Target, the major type 1 subunit fimbrin (pilin) of an unclassified Herbaspirillum: MKKTIIASLFAIAISPTLAQAADGTLSFTGNVTSTTCTLTSGTNGTQTVAMPAVNVASLGRANEVAGLTTFNVTLGNCGSTARLVRLDFGDAGSTVDPTTGRLINTARTNSNVQIALLDGHTATTPMRLGTPAAQTSAVTTASGGASIPLAAQYVATGGAATAGAVASSIQFTIAYP

Starting design, a 74-residue minibinder: DDDEDDEVEKVYAEYLKKEYGLPEAGQKVFAKELKKRLAKAKSKKEKIEAAGKMLEVQKRLQKKYGLKKKKKKQ

Predicted complex (target, then binder):
């Protein structure tokens, strides 16, 4: 059942064609629009977030955090009518650690580093990615676009972090509450 | 477009009332801040950014009133 289809309710015009078999007619008219936002903060559907280098000493014990990086996911082509939008990260694929709900470092093994995603620039509690699907807070569109504020940070996981590359990724869809 | 700005304010305020139960005092604070930011915006990009940054104001009001997201009703 589609939760977000509200286009139009009813036409008032009633034009019965057979009277003897029915006591009346209800006539419905409406509109289903295909206006959907597109990602504008990336290239070819992909947005890269560059996180700063941090010293391994800042991640020297499990659960220490460092490298907080704010960013926005911007959307365009959302149509002229204001609406609420959010990102939905779905069941999240192999890049999410189901125990922590964080992004796994895919650049190397045994890094003891994961990436936490945070809902907003000032959030202090990370999102738990995975199942059930995580969603950002909703924002409204304005002038046919939207800006969804997010943040990412490194998290020492399983012990002291080791020096080296960190990379990860996650897919999302645009949801309309 | 001033009609567009009013529509954005209405949509956001109705969402916060229904989704979080934001009391009228908080709705007025949110609406005043949103109106100020949208009026200050000089381009479509600035209006988009202003609407997105209202998430920080929303979260501050949620904390102030002890609000949390309501369960979805069907």
């Amino acid at each position: 059942m589609k939760k977000t289809i509200i286009a139009s309710l009813f036409a008032i015009a009633i034009s019965p064609t057979l009277a003897q078999a029915a006591d009346g007619t209800l006539s419905f008219t409406g509109n289903v629009t295909s206006t959907t936002c597109t990602l504008t903060s990336g290239t070819n559907g992909t947005q890269t977030v560059a996180m700063p280098a941090v010293n391994v000493a800042s991640l020297g014990r499990a659960n220490e955090v460092a490298g907080l990086t704010t960013f926005n996911v911007t959307l365009g082509n959302c149509g002229s009518t204001a609406r609420l939008v959010r990102l939905d990260f779905g069941d999240a694929g192999s890049t999410v650690d189901p125990t922590t709900g964080r992004l796994i470092n895919t650049a190397r093994t045994n890094s003891n580093v994961q990436i936490a995603l945070l809902d907003g620039h000032t959030a202090t509690t990370p999102m738990r990615l995975g199942t059930p699907a995580a969603q950002t807070s909703a924002v409204t569109t304005a002038s046919g676009g939207a800006s969804i504020p997010l943040a990412a940070q490194y998290v020492a996981t399983g012990g002291a972090a080791t020096a080296g590359a960190v990379a990860s990724s996650i897919q999302f869809t645009i949801a309309y509450p | 477009d001033d009609d567009e700005d009013d529509e954005v304010e209405k949509v956001y305020a109705e969402y916060l009332k229904k989704e979080y139960g934001l009391p009228e005092a908080g709705q007025k604070v949110f609406a005043k801040e949103l109106k100020k930011r949208l009026a200050k915006a000089k381009s479509k990009k600035e209006k988009i950014e202003a609407a997105g940054k209202m998430l920080e104001v929303q979260k501050r009001l949620q904390k102030k009133y002890g609000l949390k997201k309501k369960k979805k009703k069907q």

The site spans the target's strands at S137–T140, A146–P149 and L84–R86, with loops around A82, T122 and S143. Many of its side chains are small or polar. Every structure and binding effect described here is computed, and none has been measured.

On the binder's helix 1, E4 hydrogen-bonds to the target's S143, and E7, V8, V11 and Y12 cover the area around A82 and T140. Y15 rests on the target's L84 and A138 and hydrogen-bonds to R86. From helix 3, K44 meets the target's S143, I48 lies across G145–S147, L55 touches S137 and P149, and K59 forms a salt bridge with D119. Mutations below are all in the binder.

A25E scores level with the starting design, which remains the current lead. Neither side chain at this helix 2 position keeps contact with the target, which probably explains why the added charge is tolerated.

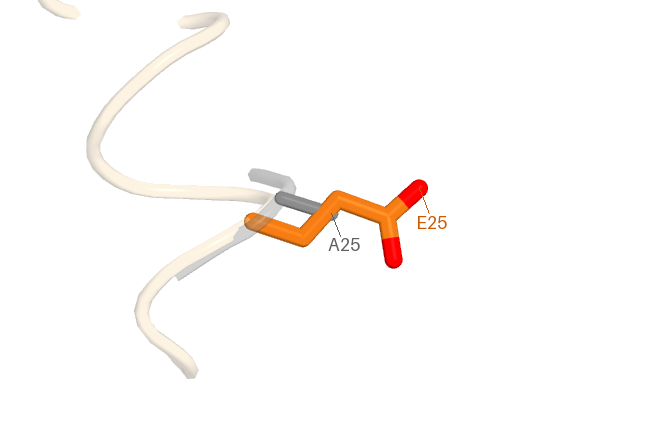
A25E, with no target residue close enough to draw; close-ups show the old side chain in gray, the new one in orange and target residues in blue. Only one of the repeated predictions is pictured each time, with dashes for its possible hydrogen bonds; the text counts only contacts that most of the models share.

V8N is expected to hurt binding. Valine in helix 1 sits against the target's T140 and A142, whereas asparagine only grazes them and their neighbors. Binder Y12 gains contact with the target's V139, but Y15 loses its hydrogen bond to R86. A polar amide seems a poor match for these methyl groups.

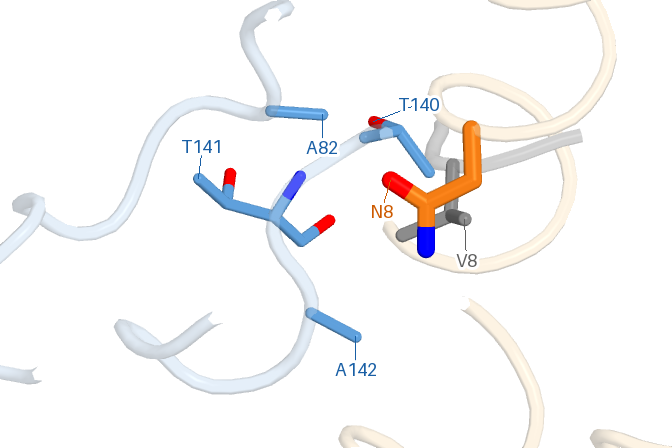
V8N beside target A82, T140, T141 and A142.

With K72H, the score is essentially unchanged. Both lysine and histidine in the binder's tail lack lasting target contacts. Binder E56 comes away from the target's T122, at no apparent cost.

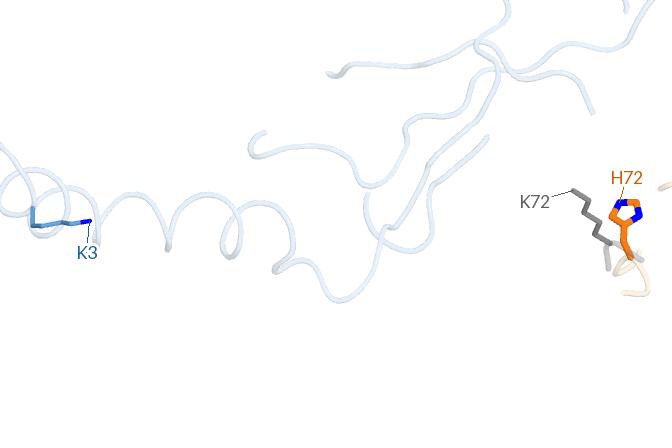
K72H with target K3.

E7Y scores below the current lead. The helix 1 glutamate lies against the target's A82, but with tyrosine the complex has no reliable predicted arrangement. The ring may be awkward beside this loop, though no contacts are available to confirm that.

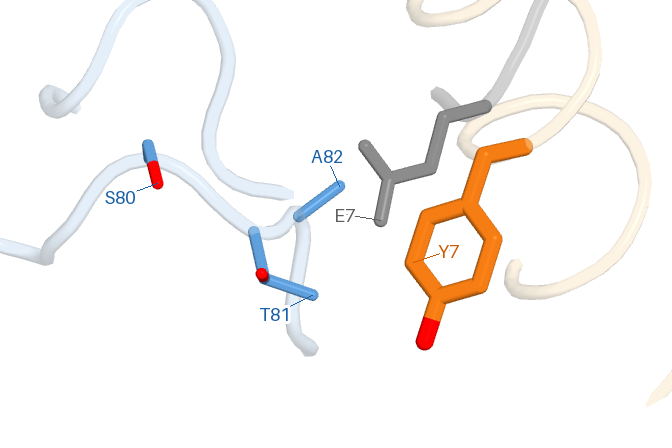
E7Y near target S80, T81 and A82.

Y15I is expected to hurt badly. Tyrosine does two jobs on helix 1, covering the target's L84 and A138 and hydrogen-bonding to R86. Isoleucine is shorter and has no hydroxyl, and the variant cannot be placed with confidence. Hydrophobicity alone appears insufficient here.

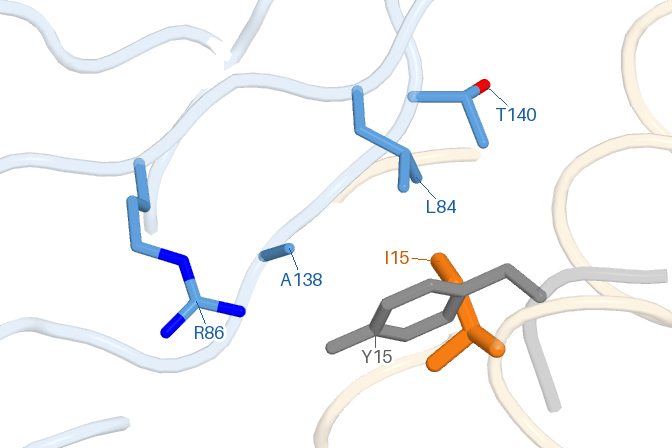
Y15I with target L84, R86, A138 and T140.

The variant E4Y/E7R/Y12M/K44E falls far below the current lead. It replaces both binder residues that meet the target's S143, along with contacts to A82 and T140, and reverses two charges. No dependable binding geometry emerges, and the damage cannot be assigned to any one mutation.

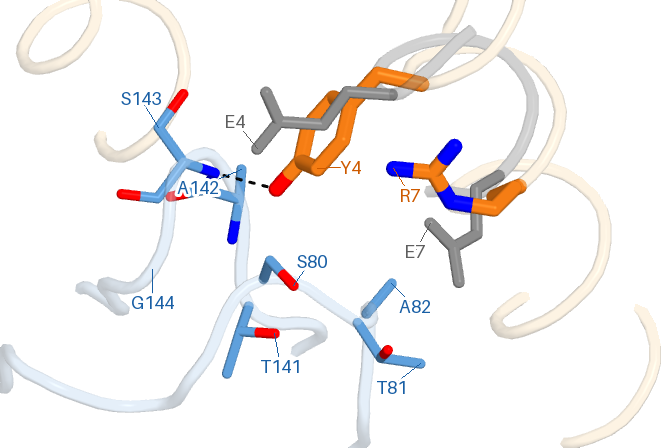
E4Y and E7R near target S80–A82 and T141–G144.

V8L scores below the current lead. Leucine keeps valine's contacts with the target's T140 and A142 and adds A82, while binder Y12 reaches V139. The extra contacts do not explain the drop. Since asparagine also does worse, valine's compact, branched, nonpolar shape may be what fits.

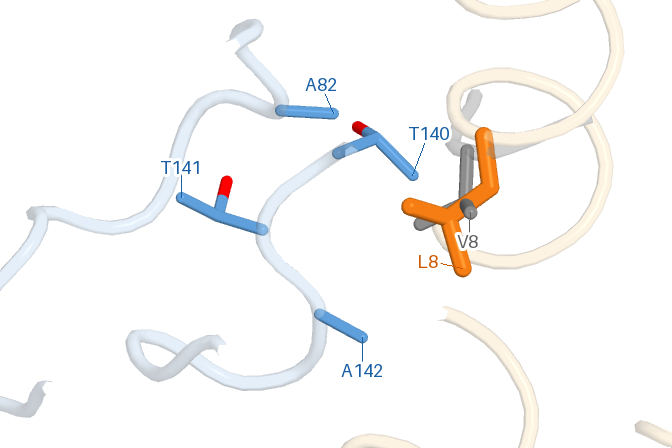
V8L among target A82, T140, T141 and A142.

For K44L, the score lands far below the current lead. Lysine on helix 3 rests against the target's S143, and with leucine the binder's placement becomes uncertain. A long chain with a charged tip may suit this polar loop better than a hydrophobic branch.

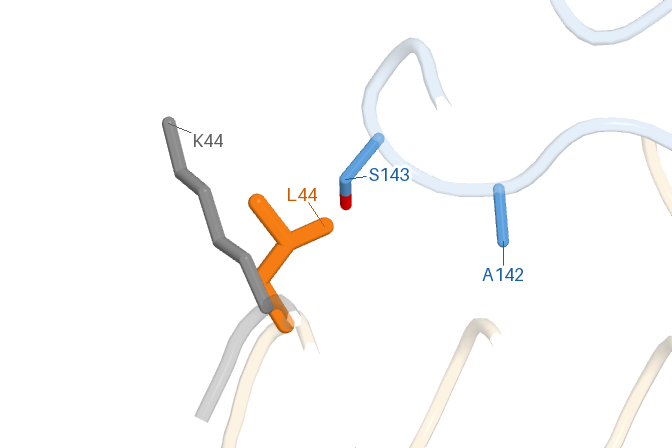
K44L beside target A142 and S143.

V29I/K53A/L55V/K59H is expected to help, and becomes the current lead. Positions 29 in helix 2 and 53 in helix 3 have no steady target contact before or after. V55 holds leucine's contacts with the target's S137 and P149 using a smaller side chain. H59 gives up the salt bridge to D119 but stays against it and hydrogen-bonds to S137.

Elsewhere, binder Y12 picks up the target's V139, Y15 hydrogen-bonds to the backbone of A138, and E56 leaves T122. A closer fit along the S137–V139 strand could account for the gain, although no single mutation can be credited.

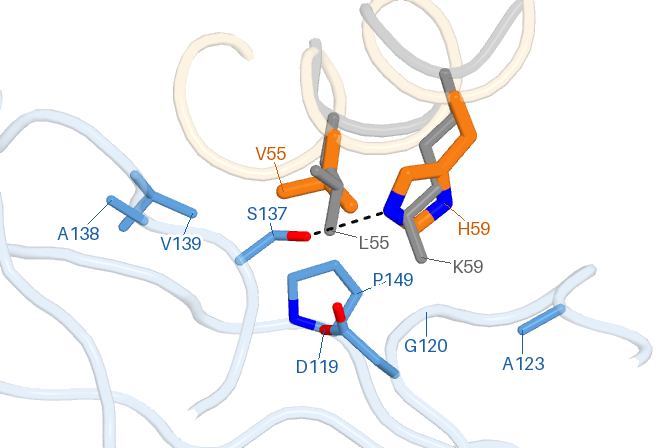
L55V and K59H with target D119, G120, S137–V139 and P149.

R60K scores above the current lead and is carried forward. This helix 3 position stays positively charged and makes no sustained target contact with either residue, so the contacts leave the improvement unexplained.

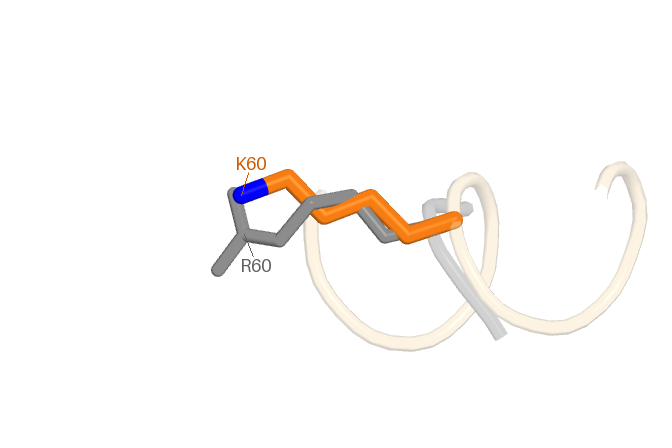
R60K, with no target residue close enough to draw.

G52D is expected to hurt severely. Glycine in helix 3 only skims the target's V139, S147 and P149. Aspartate presses on S147 and P149 and hydrogen-bonds to N72 and S147. Binder Y12 and K44 also gain hydrogen bonds to the target's backbone, while V8 loses A82. The new bonds may not repay the cost of taking a carboxylate out of water and into the narrow space that glycine leaves.

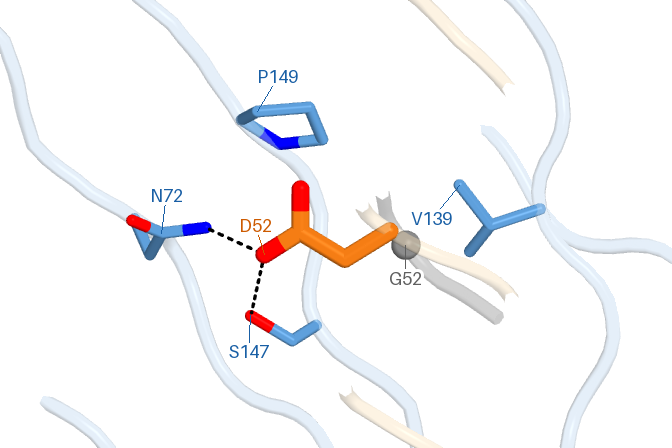
G52D against target N72, V139, S147 and P149.

I48F scores above the current lead and takes its place. Phenylalanine keeps isoleucine's hold on the target's G145, A146 and S147 and extends to T74 and A142. A broad ring plausibly suits this stretch, where small residues leave a shallow surface to cover. Binder E4 also gains a hydrogen bond to the target's S143 and E7 reaches T81, though V8 loses A82.

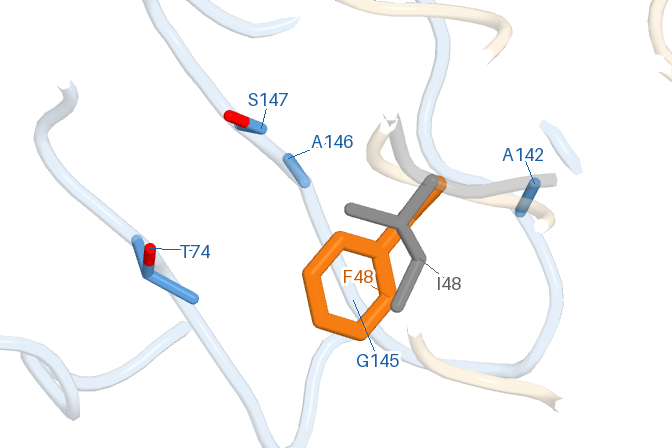
I48F over target T74, A142 and G145–S147.

Applied to the current lead, K44L is again expected to hurt, though less sharply than before. This time leucine is modelled against the target's S143, just as lysine is. The contact survives, so the loss may come from removing the charge or the reach.

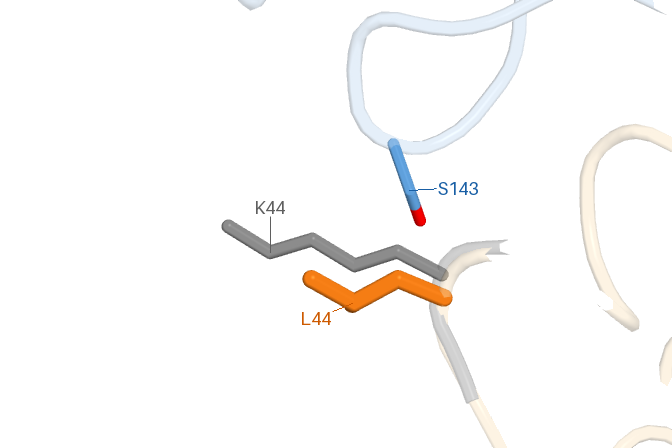
K44L next to target S143.

E7W/Y12I/V55Y/Q58T scores far below the current lead. It puts large rings where glutamate meets the target's T81 and A82 and where valine meets S137 and P149. It also shortens Y12, which covers the target's V139 and T140, and Q58, which brushes S137 and A138. The variant has no trustworthy docked structure, so crowding and lost coverage both remain possible causes.

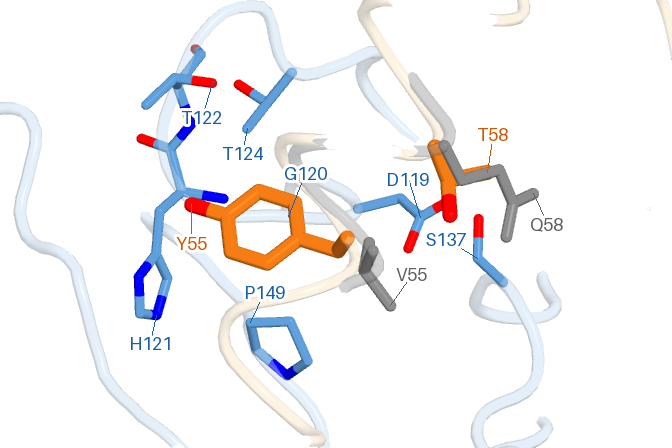
V55Y and Q58T laid onto the earlier design's pose, with target D119–T122, S137 and P149.

A large drop below the current lead follows E7P/F48Y/E49K/V55M. P7 loses contact with the target's T81 and A82, and Y48 no longer reaches T74. K49 grazes S147 as glutamate does, while M55 spreads to D119 and V139. Binder Y15 regains its hydrogen bond to the target's R86, but E4 loses all its contacts with S143. Proline could disturb helix 1 and so displace E4, but the four effects cannot be separated.

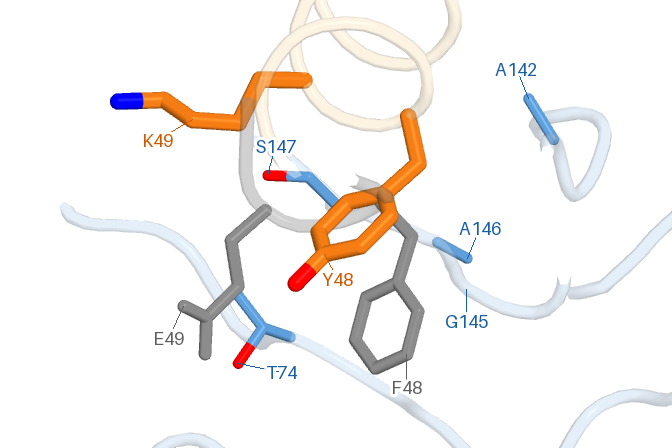
F48Y and E49K with target T74, A142 and G145–S147.

E49D, too, scores far below the current lead. The helix 3 glutamate only brushes the target's S147, yet shortening it by one carbon leaves the binding mode unresolved. So faint a contact does not explain this, and aspartate's weaker preference for helices is one possible cause.

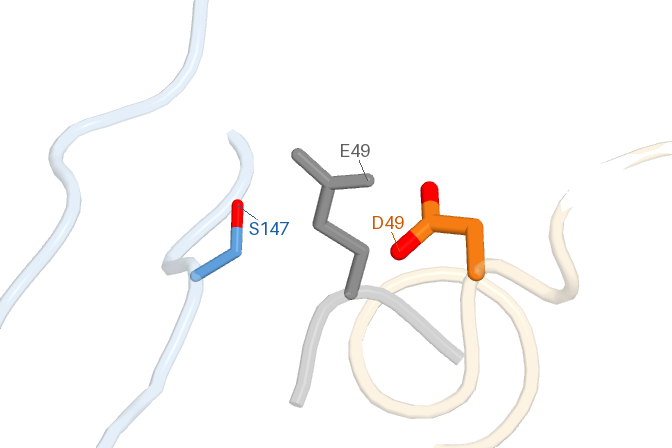
E49D near target S147.

E7L is expected to make no real difference and is not kept. Leucine retains the contact with the target's A82 and loses T81. Position 7 therefore seems not to need its charge, and tyrosine's poorer result on the starting design may reflect its shape.

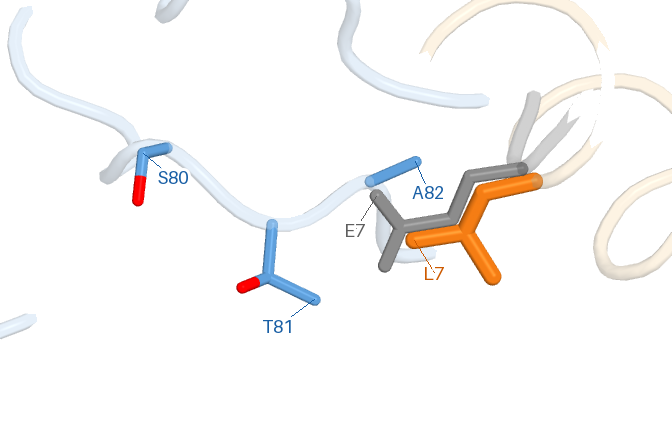
E7L beside target S80, T81 and A82.

The best design carries V29I/I48F/K53A/L55V/K59H/R60K: DDDEDDEVEKVYAEYLKKEYGLPEAGQKIFAKELKKRLAKAKSKKEKFEAAGAMVEVQHKLQKKYGLKKKKKKQ

It scores far above the starting design, and its interface is predicted with confidence. In this model, binder E56 also hydrogen-bonds to the target's T122 and the backbone of H121, while K69 remains close to the like-charged R86 of the target.

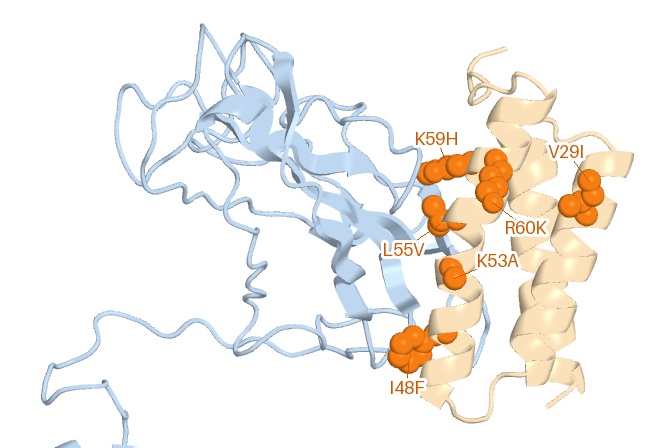
The whole final complex, with the target in pale blue, the binder in pale orange and side chains that differ from the start as orange spheres.

The predictions favor a binder that covers this target's small side chains with well-fitted nonpolar groups. On helix 1, that means valine at 8 against the target's A142 and tyrosine at 15 over L84 and A138. Position 7 accepts glutamate or leucine. Binder E4, V11 and Y12 also carry contacts, but none is tested alone.

On helix 3, the predictions favor phenylalanine at 48 across the target's T74, A142 and G145–S147, lysine at 44 beside S143, and glycine at 52. V55 and H59 suit the area around the target's S137 as part of a combined change. E49 and K60 are preferred for reasons the contacts do not show.

The predictions argue against asparagine or leucine at 8, tyrosine at 7, isoleucine at 15, leucine at 44, and aspartate at 49 or 52. Extra contacts are not enough to justify a mutation, since V8L and G52D both add them and are expected to bind less well.